# Mutating an antibody Fv against holo-[acyl-carrier-protein] synthase

The target is holo-[acyl-carrier-protein] synthase from Clostridium perfringens.

Target sequence: MIIGIGVDIIEIERVRQAIQNNKNFLSKLFTEREIDYFISRNMNSEVIAGNFAAKEAVSKALGTGIRGFSFKDIEILRNELGKPEVILHNGANLIGNKLVENNNSLRVHLSISHNNSSAIAYSVLEGEYYGNM

Starting Fv: VH: QVQLVQSGAEVKKPGASVKVSCKASGYTFLDYTINWMRQAPGQGLEWMGWIVPASRFTTYADKFQGRVTFTLDTSISTAYMELSRLRSDDTAVYYCARANPKTTALDYWGQGTLVTVSS VL: DVVMTQSPLSLPVTLGQPASISCRSSQSLLQPGLPQRLHWYLQKPGQSPQLLIYLVSNRASGVPDRFSGSGSGTDFTLKISRVEAEDVGVYYCMQSSFILHTFGQGTKLEIK

Structure prediction before any mutation:
Amino acid sequence: MIIGIGVDIIEIERVRQAIQNNKNFLSKLFTEREIDYFISRNMNSEVIAGNFAAKEAVSKALGTGIRGFSFKDIEILRNELGKPEVILHNGANLIGNKLVENNNSLRVHLSISHNNSSAIAYSVLEGEYYGNM
Amino acid sequence: QVQLVQSGAEVKKPGASVKVSCKASGYTFLDYTINWMRQAPGQGLEWMGWIVPASRFTTYADKFQGRVTFTLDTSISTAYMELSRLRSDDTAVYYCARANPKTTALDYWGQGTLVTVSS
Amino acid sequence: DVVMTQSPLSLPVTLGQPASISCRSSQSLLQPGLPQRLHWYLQKPGQSPQLLIYLVSNRASGVPDRFSGSGSGTDFTLKISRVEAEDVGVYYCMQSSFILHTFGQGTKLEIK
């Protein structure tokens, strides 16, 4: 069943300026795996902004915002087909697991899109009975 | 064939600035990063930072933050490094090198540019 | 900042004998799902540095098979099975696994 949803939109230029104005922006907010992915995408600001919006969308879907965990604890990677995947770590993982009933697993769905000026992310949290596995 | 050709040697006084050019040829300029290094006489290599031509993203090593600027002219496939407020301990050979974004290994290097800072 | 420490810093070797250079990082270069971006460069006398080994163990184009790289985590090694006169120069390890890249101090290889 759907447990939560979240959406976030951000101006790509805001993210570009944050990177330019704070040399630690990337290292404070993104995991080394995420930064490696950005490097492979030529440090494209649209891609970075998409991952930033994705972390915000997932935090909204958890119902807490970034509270009780860090931005890095919501990790956004890509599978071999290029689809965004969410990995919850530490406090974010604990909060997510508390949202599902006994015998259920948490699934986090994510979609990311952008145009020339903005990136948007949409996340849906779903509880799934592990007896269906 | 891949080449990185740097501008010629420079002599500067303390407090001045220097701008070194690095002209790339033999590959698609926007597909590779450009890294800058320096080497003081008798010393080891020191990484100064890099620039991604496709996005103009830059990173500077902490030691050079605030004094160094990387720029590009993509119409002539050329990268620039400008170092300001020069001191005598900035005397070094300055290198550009390209890297594949996947490996980040520096596979082709320029010939080096000697910058001498003396009064 | 990731510090790369090479040893030895000076390596006199008899022609035709093996040589080994150690490189240690202050932080592990192992990260799940990522290659270890540890590279080796050779700077021959009077020349620009040249890429020798990339991603720990891959030889760059044109590098003889007497050069090999190995290691993982914090400890990496460059080996030359039989040193030749053309191998004289300064060897550098370099990590680019982190966004701020760092070189080792260099190892000067000389024929004694």
């Amino acid at each position: 069943m759907i447990i939560g949803i979240g959406v976030d939109i951000i101006e790509i230029e805001r993210v570009r300026q944050a990177i330019q104005n704070n040399k630690n922006f990337l290292s404070k907010l993104f995991t080394e795996r995420e930064i490696d992915y950005f490097i492979s995408r030529n440090m494209n600001s649209e891609v970075i902004a998409g991952n930033f919006a994705a972390k915000e969308a997932v935090s909204k879907a958890l119902g807490t915002g970034i509270r009780g965990f860090s931005f890095k604890d919501i990790e956004i990677l890509r599978n071999e087909l290029g689809k965004p995947e969410v990995i919850l770590h530490n406090g974010a993982n604990l909060i997510g697991n508390k949202l599902v009933e006994n015998n259920n697993s948490l699934r986090v769905h994510l979609s990311i899109s952008h145009n020339n000026s903005s990136a948007i992310a949409y996340s849906v949290l779903e509880g799934e009975y592990y007896g269906n596995m | 064939q891949v080449q990185l050709v740097q501008s010629g040697a420079e002599v500067k006084k303390p407090g001045a600035s220097v701008k070194v050019s690095c002209k790339a040829s033999g590959y698609t300029f926007l597909d590779y990063t450009i890294n800058w290094m320096r080497q003081a006489p008798g010393q080891g290599l020191e990484w100064m930072g890099w620039i991604v031509p496709a996005s103009r993203f830059t990173t500077y090593a902490d030691k050079f933050q605030g004094r160094v600027t990387f720029t590009l002219d993509t119409s002539i496939s050329t990268a620039y490094m400008e170092l300001s407020r020069l001191r005598s301990d900035d005397t070094a050979v300055y290198y550009c090198a390209r890297a594949n974004p996947k490996t980040t290994a520096l596979d082709y290097w320029g010939q080096g540019t000697l910058v001498t800072v003396s009064s | 900042d990731v510090v790369m420490t090479q040893s030895p810093l000076s390596l006199p070797v008899t022609l035709g004998q093996p040589a080994s250079i150690s490189c240690r990082s202050s932080q592990s270069l192992l990260q799940p799902g990522l290659p270890q971006r540890l590279h080796w460069y050779l700077q021959k006398p009077g020349q620009s540095p040249q890429l020798l080994i990339y991603l720990v163990s891959n030889r760059a184009s044109g590098v003889p098979d007497r050069f090999s790289g190995s290691g993982s985590g914090t400890d990496f090694t460059l080996k030359i099975s039989r040193v030749e006169a053309e191998d004289v120069g300064v060897y550098y390890c370099m990590q680019s696994s982190f966004i701020l890249h760092t070189f080792g101090q260099g190892t000067k290889l000389e024929i004694k």

Every structure and outcome here is a computed prediction, and none has been measured at the bench.

## Round 1: L:F98G

The binder is modified through L:F98G, and its predicted affinity rises sharply. (H: and L: mark the heavy and light chains, each numbered sequentially; unprefixed residues are the target's.)

With phenylalanine at this CDR-L3 position, the Fv has no reliably modelled binding mode. With glycine, the backbone there hydrogen-bonds to D36, on a target helix. The ring probably keeps the loop from approaching that helix, although glycine's flexibility could also help. This variant becomes the current lead.

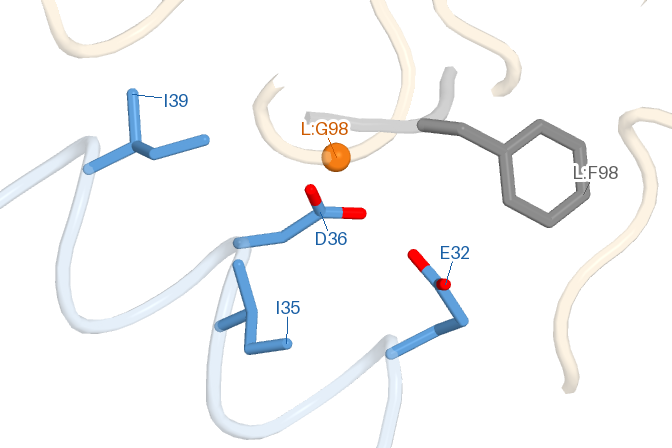
L:F98G beside E32, I35, D36 and I39, with the old side chain in gray, the new residue in orange and the target's residues in blue. Only one of the repeated predictions is pictured each time, with dashes for its possible hydrogen bonds; the text counts only contacts that most of the models share.

## Round 2: H:F57P + L:Q31G

What H:F57P + L:Q31G does, basically, is reduce predicted binding.

In CDR-H2, H:F57 lies against the hydrophobic I19, L26 and M43, whereas proline reaches only M43. In CDR-L1, L:Q31 rests on R33, which glycine hardly reaches. H:S55 also loses its hydrogen bond to the N42 backbone, while the H:L30 backbone gains one to N42. Reduced packing is the likely cost, but I can't apportion it between the mutations. Neither is kept.

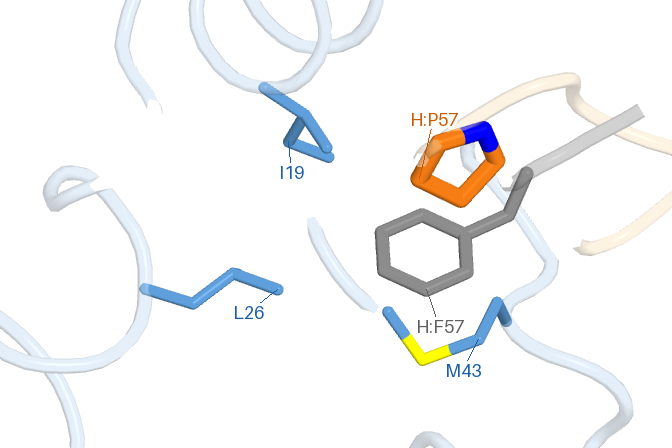
H:F57P with target residues I19, L26 and M43.

## Round 3: H:A54G

With H:A54G, the binder is expected to bind about as tightly as the current lead.

Removing this CDR-H2 methyl group leaves little contact with N42, and L:L34 comes off D36. Meanwhile, hydrogen bonds appear from the H:L30 backbone to N42, from L:Q31 to the R33 backbone and from L:R37 to the D36 backbone. The gains and losses may simply cancel. Alanine stays.

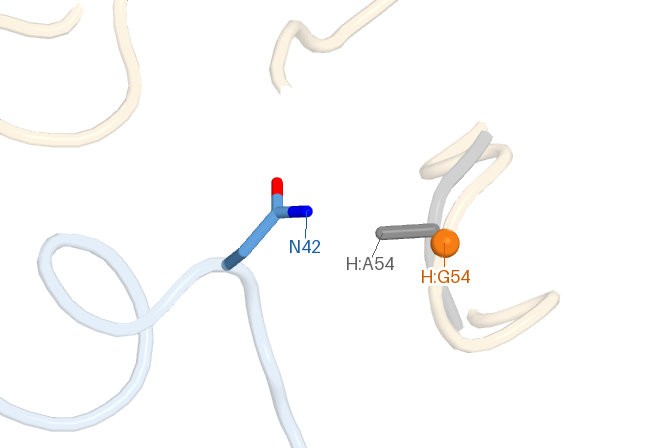
H:A54G next to the target's N42.

## Round 4: L:R37S

The change here is L:R37S, and modelled affinity falls steeply.

This CDR-L1 arginine only grazes D36, and serine makes no consistent contact. Packing is lost between L:L34 and D36 and between H:P101 and N42, though H:S55 settles against M43. So light a direct contact hardly explains the size of the drop. My inference is that a long, positive side chain is valuable near the acidic D36 even without close contact. The current lead keeps arginine.

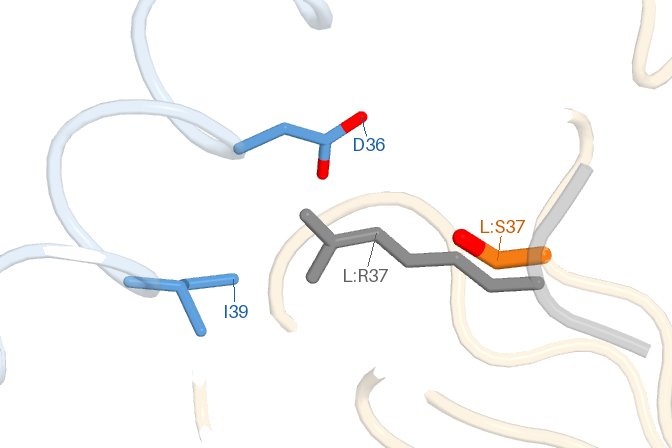
L:R37S with D36 and I39 of the target.

## Round 5: H:D31I + H:S55D

What H:D31I + H:S55D does is weaken predicted binding severely.

Beforehand, H:D31 in CDR-H1 just brushes N42, while H:S55 in CDR-H2 hydrogen-bonds to the backbone of N42 and M43. Afterwards, the Fv cannot be placed with confidence. I suspect the aspartate, which cannot donate a hydrogen bond as serine's hydroxyl does and would bring negative charge close to the target's backbone. Neither mutation is tested alone, however, and both are dropped.

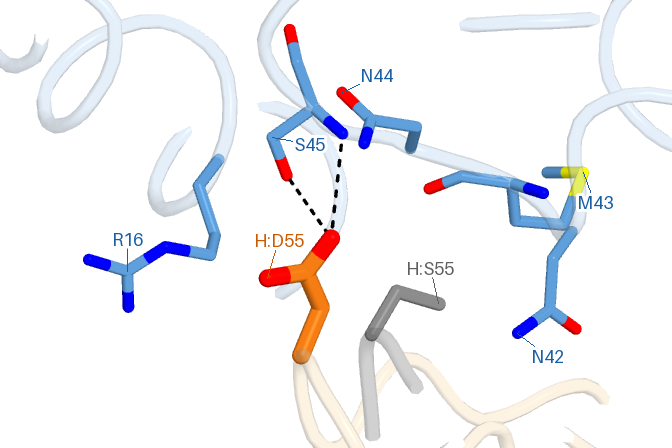
H:S55D among target residues R16, N42, M43, N44 and S45.

## Round 6: H:V52T

With H:V52T, expected binding is roughly unchanged.

The CDR-H2 valine sits against N42 and M43, and threonine retains only N42. The side chains share a branched shape, which may be enough beside this partly polar target loop. Valine remains in the current lead.

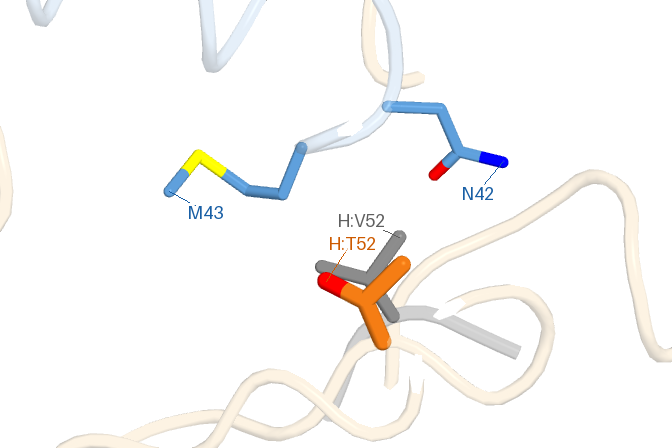
H:V52T alongside the target's N42 and M43.

## Round 7: L:Q31V

The binder takes on L:Q31V, and its computed affinity rises.

Glutamine lies against R33, whereas valine covers both E32 and R33. Elsewhere, H:W50 loses contact with M43. Charged residues have hydrocarbon stems, and a compact nonpolar side chain plausibly fits against those better than a flexible amide does. The current lead is now L:Q31V + L:F98G.

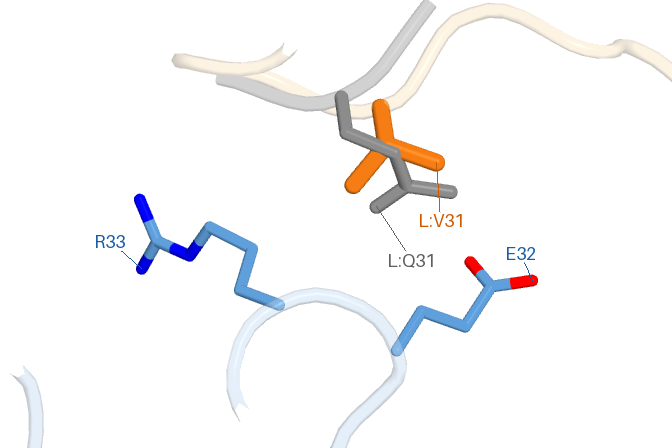
L:Q31V with target residues E32 and R33.

## Round 8: H:F57R

Basically, H:F57R cuts predicted binding drastically.

The phenyl ring nestles against I19, L26 and M43, and with arginine there is no dependable model of the complex. Putting a charge on this greasy patch probably carries a heavy desolvation cost. The proline in round 2 also fits a need for hydrophobic bulk here. Phenylalanine stays.

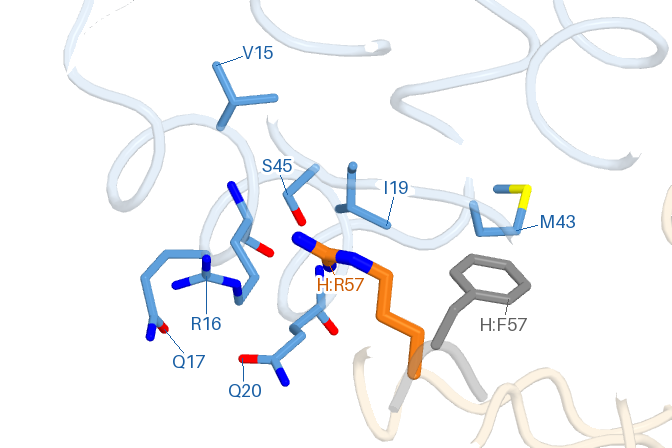
H:F57R laid onto the earlier design's pose, with target residues including R16, I19, Q20 and M43.

## Round 9: H:A54Q

With H:A54Q, the Fv is predicted to hold on about as tightly as before.

Glutamine preserves alanine's contact with N42 and adds a hydrogen bond to N44. That bond may only repay the cost of displacing water and ordering a long side chain. Since glycine is also tolerated, the position looks permissive. The mutation is not carried forward.

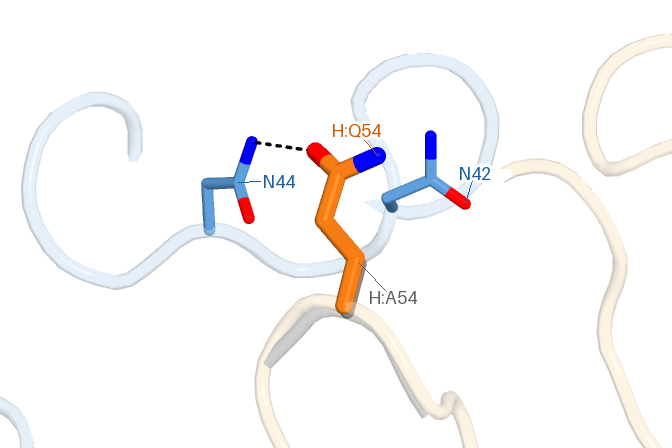
H:A54Q near the target's N42 and N44.

## Round 10: H:K102N

CDR-H3 is modified through H:K102N, and predicted affinity holds about steady.

Lysine and asparagine each just skim S40, so the positive charge appears to contribute little at this spot. The current lead is unchanged.

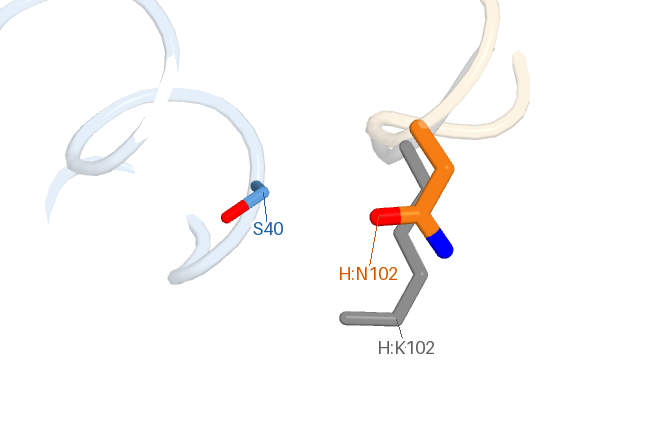
H:K102N beside target residue S40.

## Round 11: H:P101Y + H:T104M

What H:P101Y + H:T104M does is leave modelled binding much as it was.

Both sit in CDR-H3. Proline rests on S40, while its tyrosine replacement leans on I39. Methionine also packs against I39, which threonine scarcely reaches. Extra hydrophobic contact with an isoleucine looks attractive, and the contacts don't explain why it brings no gain. Neither mutation is adopted.

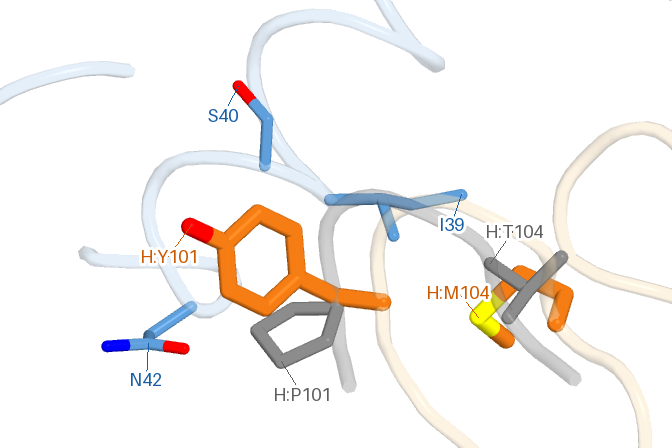
H:P101Y + H:T104M with the target's I39, S40 and N42.

## Round 12: H:T104V

With H:T104V, the binder is expected to bind about equally well.

Swapping a hydroxyl for a methyl leaves the contact with I39 marginal. Together with round 11, this suggests that hydrophobicity at this position buys little. Threonine stays.

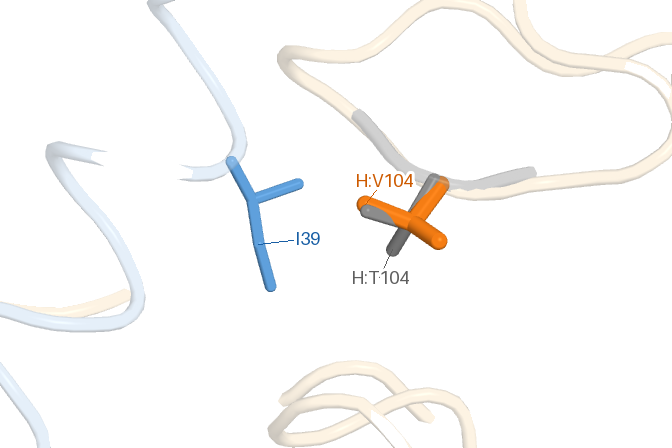
H:T104V next to target residue I39.

## Round 13: L:V31H + L:G98M

The light chain receives L:V31H + L:G98M, and computed affinity falls a long way.

Histidine keeps valine's contact with R33 but gives up E32. L:G98, which in the current lead lightly touches I35 and I39, becomes a methionine lying against E32. H:A54 comes off N42 and L:L34 off R33, although H:W50 regains M43. Bulk at L:98 may displace the Fv, echoing the starting phenylalanine, but histidine could also be responsible. Both are discarded.

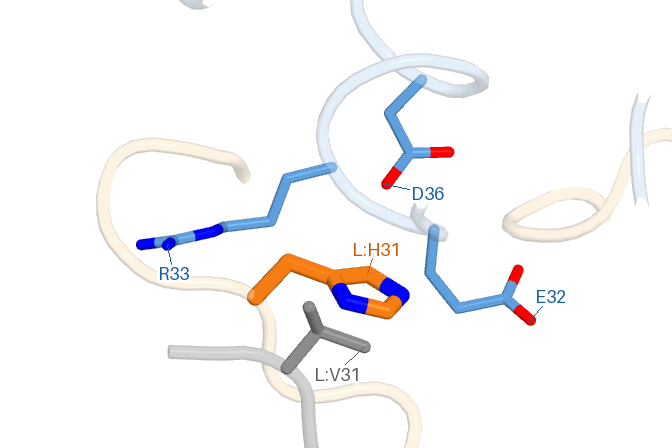
L:V31H with E32, R33 and D36 of the target.

## Round 14: L:R37K + L:S97L

What L:R37K + L:S97L does, basically, is boost predicted binding.

In the current lead, L:R37 now forms a salt bridge with D36, and lysine preserves it, consistent with the charge argument from round 4. In CDR-L3, L:S97 has no lasting contact, while leucine just reaches E32. These small differences don't show which mutation supplies the gain. Both are carried forward.

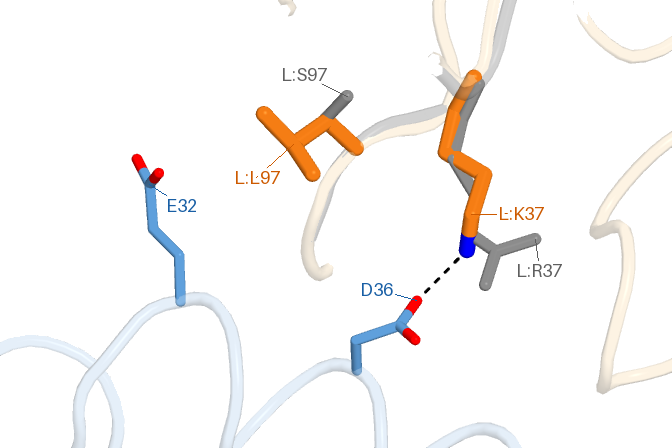
L:R37K + L:S97L with target residues E32 and D36.

## The resulting design

The best variant overall is L:Q31V + L:R37K + L:S97L + L:F98G. Its interface is confidently modelled, and it is predicted to bind far better than the starting Fv.

Final Fv: VH: QVQLVQSGAEVKKPGASVKVSCKASGYTFLDYTINWMRQAPGQGLEWMGWIVPASRFTTYADKFQGRVTFTLDTSISTAYMELSRLRSDDTAVYYCARANPKTTALDYWGQGTLVTVSS VL: DVVMTQSPLSLPVTLGQPASISCRSSQSLLVPGLPQKLHWYLQKPGQSPQLLIYLVSNRASGVPDRFSGSGSGTDFTLKISRVEAEDVGVYYCMQSLGILHTFGQGTKLEIK

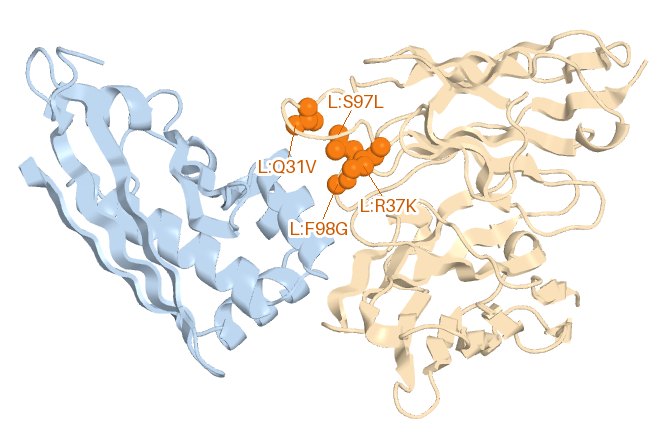
The whole final complex, with the target in pale blue, the binder in pale orange and side chains that differ from the start as orange spheres.

## What this target wants

On the heavy chain, the predictions favor a large hydrophobic ring at H:57 to cover I19, L26 and M43, and probably a small hydrogen-bond donor at H:55 for the backbone of N42 and M43. H:V52 and H:A54 line that same loop, while H:W50 meets I39 and H:P101 meets I39 and S40.

On the light chain, they favor a compact nonpolar residue at L:31 against E32 and R33, a positive charge at L:37 opposite D36, and glycine at L:98. Leucine at L:97 is supported only in combination with L:K37. Around these, the L:P32 backbone hydrogen-bonds to R33, L:L34 rests on R33 and D36, and L:I99 contacts the target's L26.

The predictions argue against losing the ring at H:57, removing the charge at L:37 or adding bulk at L:98, and less certainly against an acid at H:55. The substitutions tried at H:52, H:54, H:101, H:102 and H:104 barely move predicted binding, even when they add a contact.